The starting design was an 81-residue helical minibinder set against the UPAR/Ly6 domain of mouse prostate stem cell antigen.

Target sequence: LQCYSCTAQMNNRDCLNVQNCSLDQHSCFTSRIRAIGLVTVISKGCSSQCEDDSENYYLGKKNITCCYSDLCNVN

Starting design: NLASEEEINELRRLRREFRRLRRQARAQGREEEARDIGLVLSMIDLLLEAASKNELKKKVARAVIRFARKTLKEFEKILNN

In silico complex, binder last:
Amino acid sequence: LQCYSCTAQMNNRDCLNVQNCSLDQHSCFTSRIRAIGLVTVISKGCSSQCEDDSENYYLGKKNITCCYSDLCNVN
Amino acid sequence: NLASEEEINELRRLRREFRRLRRQARAQGREEEARDIGLVLSMIDLLLEAASKNELKKKVARAVIRFARKTLKEFEKILNN
Repeated sequence: LQCYSCTAQMNNRDCLNVQNCSLDQHSCFTSRIRAIGLVTVISKGCSSQCEDDSENYYLGKKNITCCYSDLCNVN
Repeated sequence: NLASEEEINELRRLRREFRRLRRQARAQGREEEARDIGLVLSMIDLLLEAASKNELKKKVARAVIRFARKTLKEFEKILNN
């Protein structure tokens, strides 16, 4: 499995590096932490225990999106 | 342009301050504020993870430090009134 990979970027365009996953990593993830006042922090990578999640906060929003094919975490 | 040691140390300082404020919010029964502080802490933890890999961009560090400093002042005001 191959996934897009980045840690703590503010733009999706900075998340085009490709990571080869280990044998126990069967999913790609995208994590977004969005805060009121223009700050969005993005991380992407491989995961062995990915579950979709979305949480709303007074200050913003946090979500995790999982997918299961090569390079599926492009967005 | 990667984040300087000074910017990384400021993120660590902010993390300590938000951890203190979260404990204070919980002690006051202010669970919604504690939860929101947790969101800020998650963001700082991601930046410090990037720093440990020599991948934290100065632009990202500066933006989050500015946001976190402003947000810290707002939570101090809320929790001490």

All structures and changes in binding described here were computed, not measured.

The binder's second helix lay across the target's strands. At one end, its R35 and D36 hydrogen-bonded to the backbone of target N56, Y58 and L59. In the middle, binder L39, M43, L46 and L47 covered a hydrophobic patch around target I33 and V41, while binder S42 bonded to target K62. At the far end, binder K53 bonded to target T7, and binder K57 reached target Q9 and D14. The third helix added contacts with target M10, A35, V39 and L59. This design was the first reference, and only a variant that improved on the reference was carried forward.

The first variant, L39F with L46M, left predicted affinity about as it was. The ring at 39 added target A35 and K61, and the methionine added target A8 and S43. Binder M43, however, lost target V39 and V41, and binder D36 lost a backbone bond, so gains and losses may have cancelled.

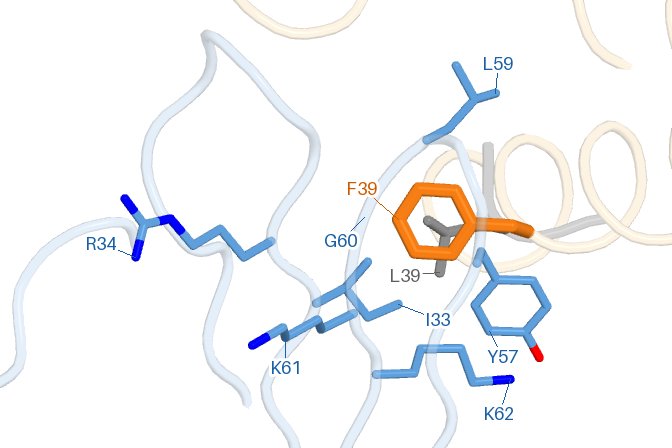
L39F is shown near target I33, Y57, L59 and K61, with the old side chain gray, the new one orange and target residues blue. Only one of the repeated predictions is pictured each time, with dashes for its possible hydrogen bonds; the text goes by what most predictions agree on, which may be fewer bonds.

The predicted effect of D36F with L39Y on affinity was severely detrimental. The binder could not be placed reliably, leaving no new contacts to inspect. Phenylalanine cannot make aspartate's side-chain hydrogen bonds to the target backbone, a plausible cause, though the tyrosine may have contributed.

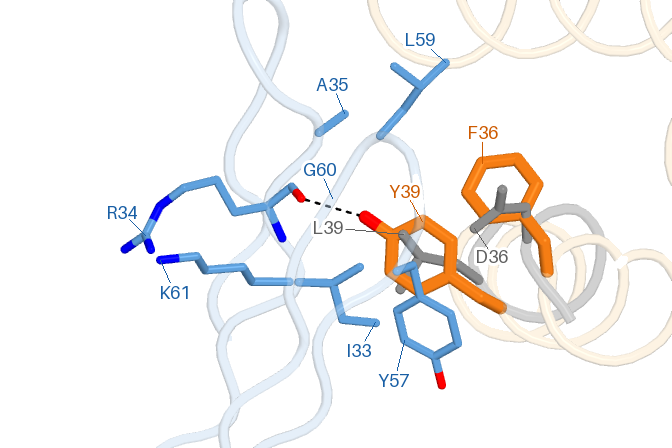
L39Y and D36F are shown with target I33, R34, Y57 and L59.

What R35H, D36V, K53Q and E55Q did to predicted binding was weaken it greatly. Again no trustworthy arrangement emerged. Three of the replaced residues had hydrogen-bonded to the target, so the helix may have lost its fastenings at both ends.

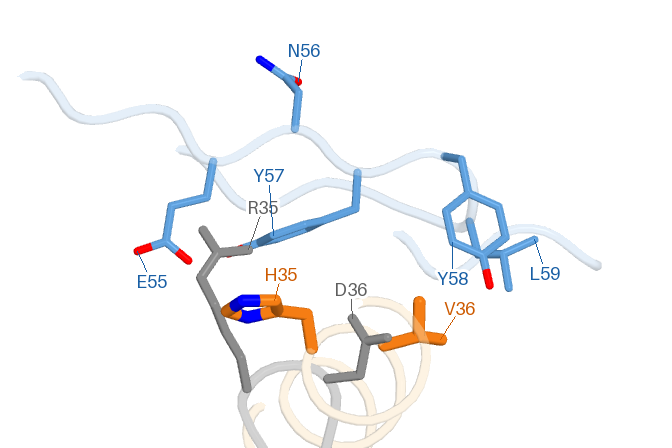
D36V and R35H appear beside target E55 through L59.

Under D36E and L46M, modelled binding was better, and this variant became the reference. The longer glutamate kept the bonds to the backbone of target Y58 and L59 and now lay against target Y57. Methionine, flexible and unbranched, kept target I33 and V41 while extending to I42 and S43. Extra reach with similar chemistry may have helped, but neither replacement was tested alone.

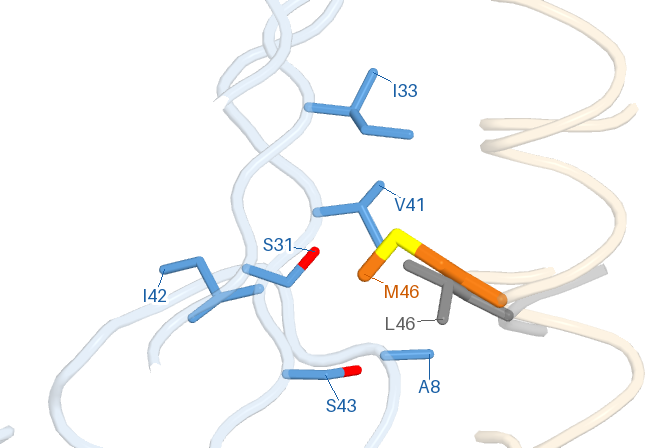
L46M is shown among target I33, V41, I42 and S43.

Together, E36Q, M43Q, M46V and E49S amounted to a large predicted downgrade. Binder Q36 kept its backbone bonds, and Q43 found new ones to target I33 and V39. The short V46 only grazed the patch that methionine had covered, however, and S49 let go of target T7. New hydrogen bonds apparently did not repay the lost packing.

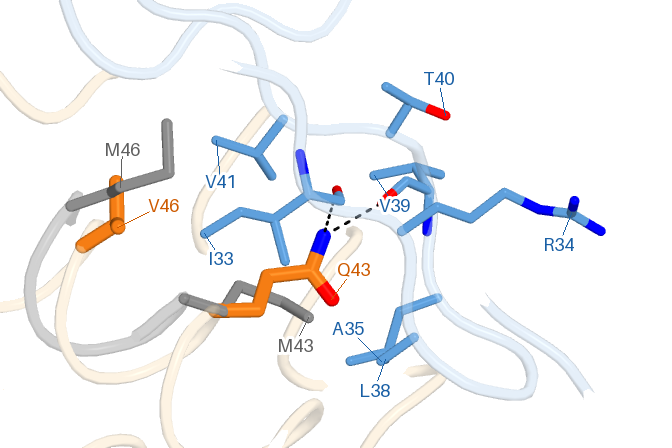
M43Q and M46V appear with target I33, L38, V39 and V41.

When R35K and L39F were applied, computed binding stayed roughly flat, so the reference stood. The lysine exchanged a backbone bond to target N56 for a salt bridge with target E55. Phenylalanine again added target A35 and K61, but neighbouring binder residues lost contacts with target V41, I42 and A8, suggesting another even trade.

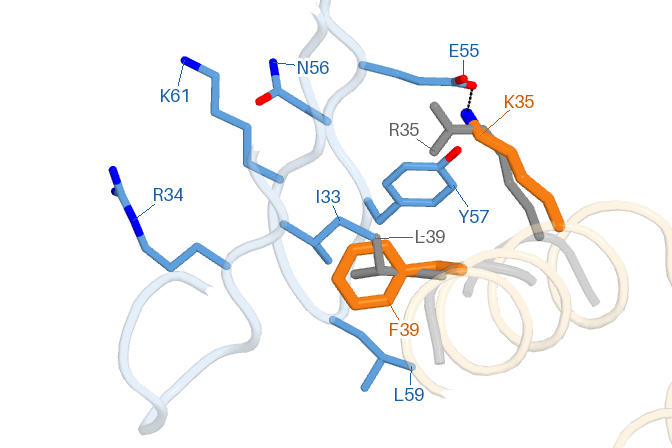
L39F and R35K are shown near target I33, E55, N56 and Y57.

The pair M46I and T71V weakened predicted affinity. Valine settled against target L59, but isoleucine, while gaining target A8, gave up V41, I42 and S43. A side chain that branches close to the backbone probably could not follow that strand as methionine had.

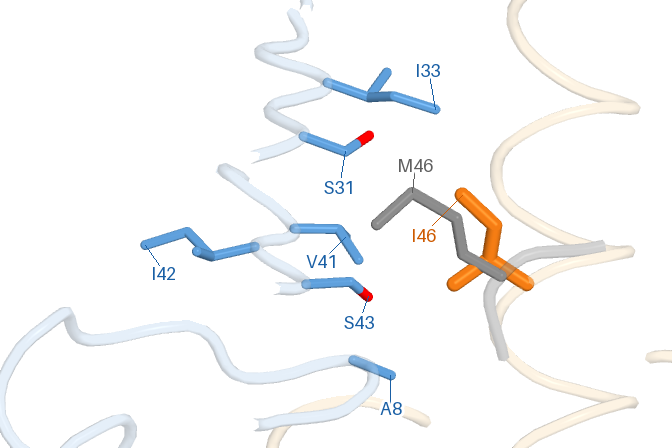
M46I is drawn with target A8, I33 and V41 through S43.

The expected effect of M43V, M46L, L47M and V60W was strongly detrimental. Binder positions 43 and 46 each retained only target I33, and M47 shifted from target A8 to M10. Tryptophan simply met target M10, as valine had. Bulk at the edge seemingly could not make up for a thinner centre.

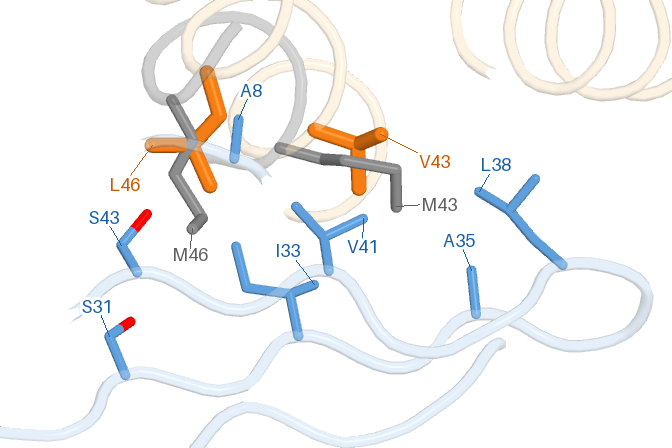
M46L and M43V appear beside target I33, V41 and S43.

What M43L with V64W did to modelled binding was weaken it sharply. Leucine kept target I33 and V41, and tryptophan gained target A35, L38 and V41. Meanwhile binder M46 lost target I42 and S43, and binder L39 lost target K62. The large ring may have nudged the second helix out of place.

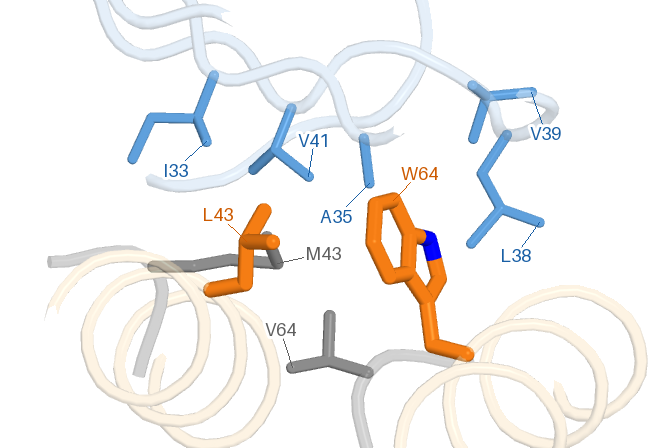
M43L and V64W are shown with target I33, A35, L38 and V41.

Under L39Y, S42W, M43H and K53N, predicted binding was far worse. Tyrosine bonded to the backbone of target R34 and K61, but the hydrogen bonds to target K62 and T7 disappeared. Histidine lost target V41, and binder M46 slid from target I33, V41 and I42 toward T7 and A8. The combination appeared to disturb the hydrophobic centre.

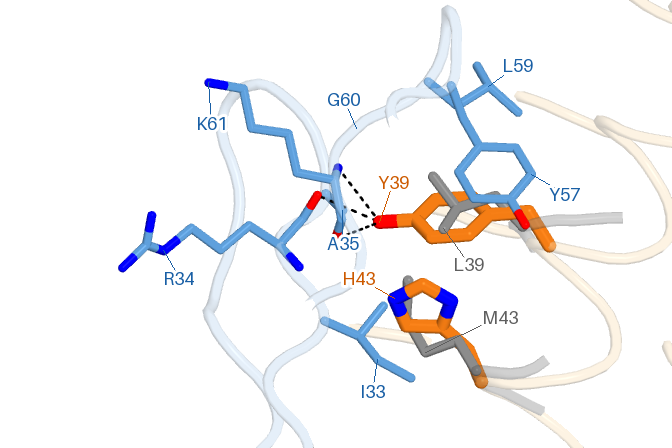
L39Y and M43H are drawn near target I33, R34, Y57 and K61.

The set F18L, L39F, M43L and E55Q was a slight predicted upgrade, and all four entered the reference. Binder F39 added target A35 and K61, while L43 held target I33 and V41. Binder M43 had lost target V41 in both earlier F39 variants, so leucine may have been the better neighbour for the ring. Binder L18 made no lasting target contact and Q55 only brushed target T7 and Q9, though neither can be ruled out as a contributor.

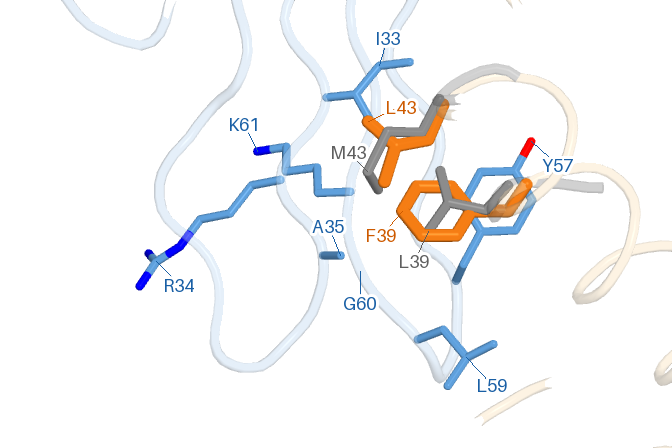
L39F and M43L appear with target I33, A35, Y57 and K61.

When F39W and K53T were applied, computed binding fell steeply. Tryptophan gained target R34 but lost K61 and K62, and binder S42 no longer bonded to target K62. Threonine lost lysine's bond to target T7. An oversized ring, a missing polar anchor or both could have been responsible.

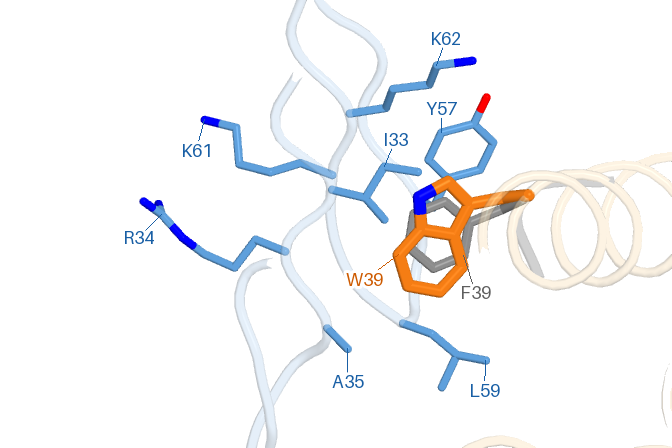
F39W is shown among target I33, R34, K61 and K62.

Combining E36Q with F39G greatly weakened predicted affinity, and the binder found no dependable placement. Glycine removed the whole side chain that had spanned target I33 and the stretch from Y57 to K62. That was a likely cause, although the charge at binder position 36 vanished too.

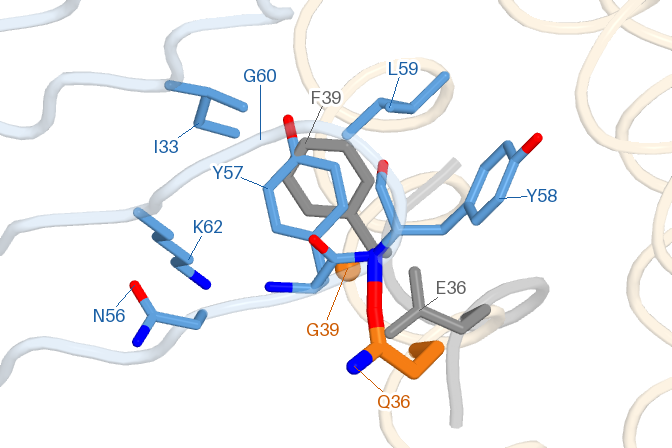
F39G and E36Q are drawn with target I33, Y57, Y58 and L59.

Little effect on affinity was expected from E36D, S42A, A63P and T71E, and none was kept. The bonds from binder 36 to the target backbone and from 42 to target K62 were lost, while binder K59 gained a salt bridge with target D14 but also approached the like-charged target R13. Binder P63 stayed peripheral, and E71 still met target L59. These contacts did not readily explain why so little changed.

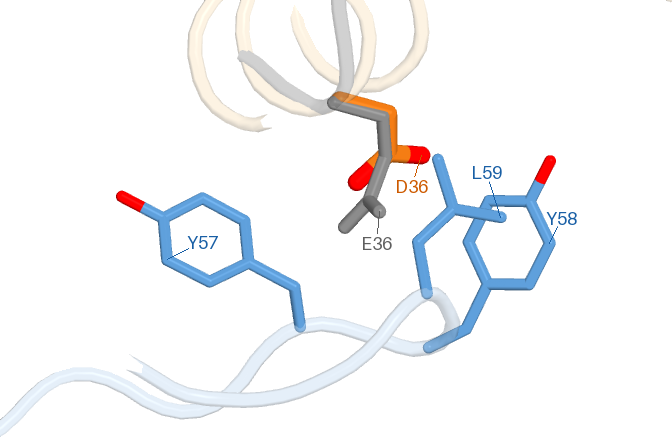
E36D appears beside target Y57, Y58 and L59.

What R35F, E49Q, Q55L and F75R did to predicted binding was weaken it severely. Binder F35 still lay against target Y57 but lacked the bond to target N56, and R75 largely withdrew from the hydrophobic target L59. Binder L55 met target T7, while Q49 and K53 lost their hold on it. Losses at both ends probably added up.

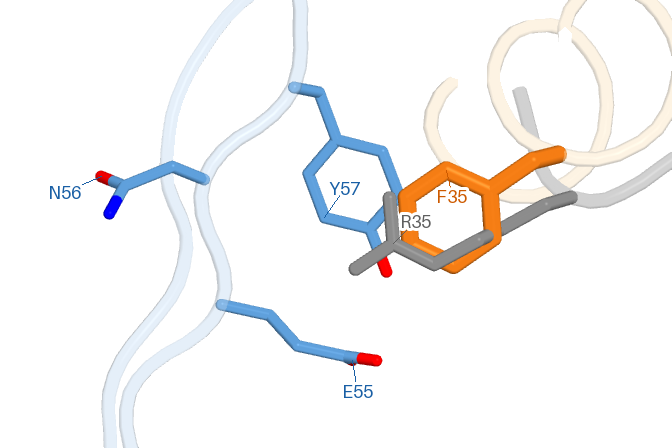
R35F is shown with target E55, N56 and Y57.

Under L2M and A50G, modelled binding was better, and both were carried forward. Binder M2 had no persistent target contact. Glycine gave up alanine's packing against target T7, yet binder Q55 gained hydrogen bonds to target T7 and Q9, and binder M46 reached target S31. Removing a methyl group may have let this end sit closer, although A50G was not tested alone.

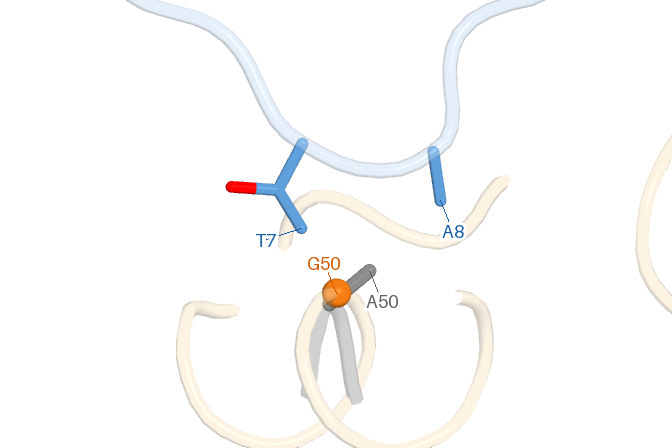
A50G is drawn next to target T7 and A8.

Taken together, E36F, V40F, S42V and M46Q were a major predicted downgrade, with no reliable bound structure. They removed hydrogen-bonding groups at binder 36 and 42, added bulk at 40 and put an amide where methionine had covered target I33 and V41. Any of these could have mattered.

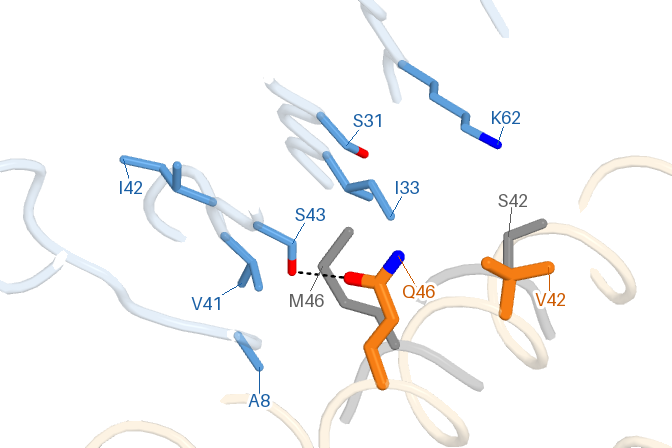
M46Q and S42V appear with target I33, V41, S43 and K62.

When E36K and V40L were applied, computed binding dropped a long way. Lysine rested against target Y58 and L59 without bonding to their backbone, and neighbouring binder R35 lost target N56 and Y57. Binder L40 made no stable target contact. Backbone NH groups suit an acceptor such as a carboxylate, so the charge reversal was the likelier cause.

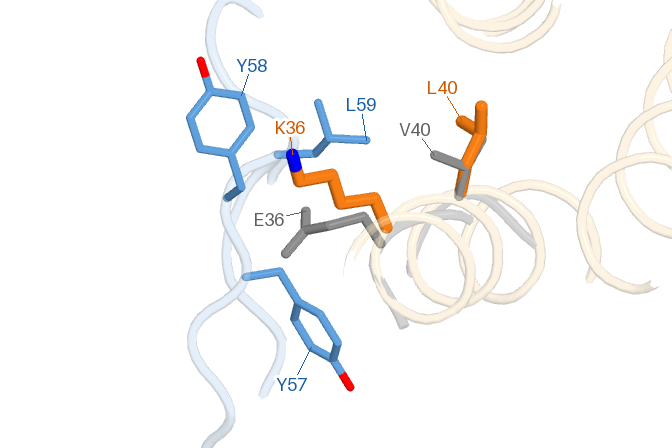
E36K and V40L are shown beside target Y57, Y58 and L59.

The best design overall carried L2M, F18L, D36E, L39F, M43L, L46M, A50G and E55Q. It was predicted to bind far better than the start, with a confidently modelled interface.

Final design: NMASEEEINELRRLRRELRRLRRQARAQGREEEAREIGFVLSLIDMLLEGASKNQLKKKVARAVIRFARKTLKEFEKILNN

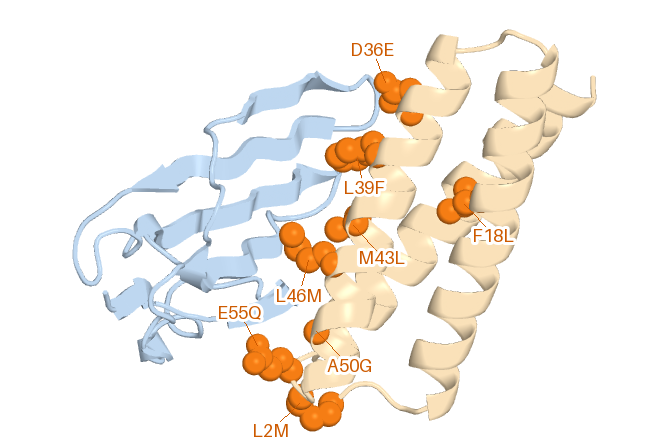
The whole final complex is shown with the target pale blue, the binder pale orange and side chains that differ from the start as orange spheres.

The predictions favored a hydrophobic centre on the binder's second helix: phenylalanine or leucine at 39 between target I33 and Y57, leucine or methionine at 43 over target I33 and V41, and a long, flexible methionine at 46 reaching target S43. At one end they favored an acidic residue at binder 36 facing the backbone of target Y58 and L59, a basic residue at 35, and binder F75 against target L59. At the other they favored binder K53 bonded to target T7, with a small residue at 50 and binder Q55 bonding nearby. The bond from binder S42 appeared dispensable in one setting.

The predictions disfavored variants with hydrophobic, neutral or positive residues at binder 36, with glycine, tyrosine or tryptophan at 39, with polar or beta-branched residues at 43 or 46, with tryptophan at 60 or 64, or without K53. Because these replacements always came with others, they are patterns to avoid rather than individually established penalties.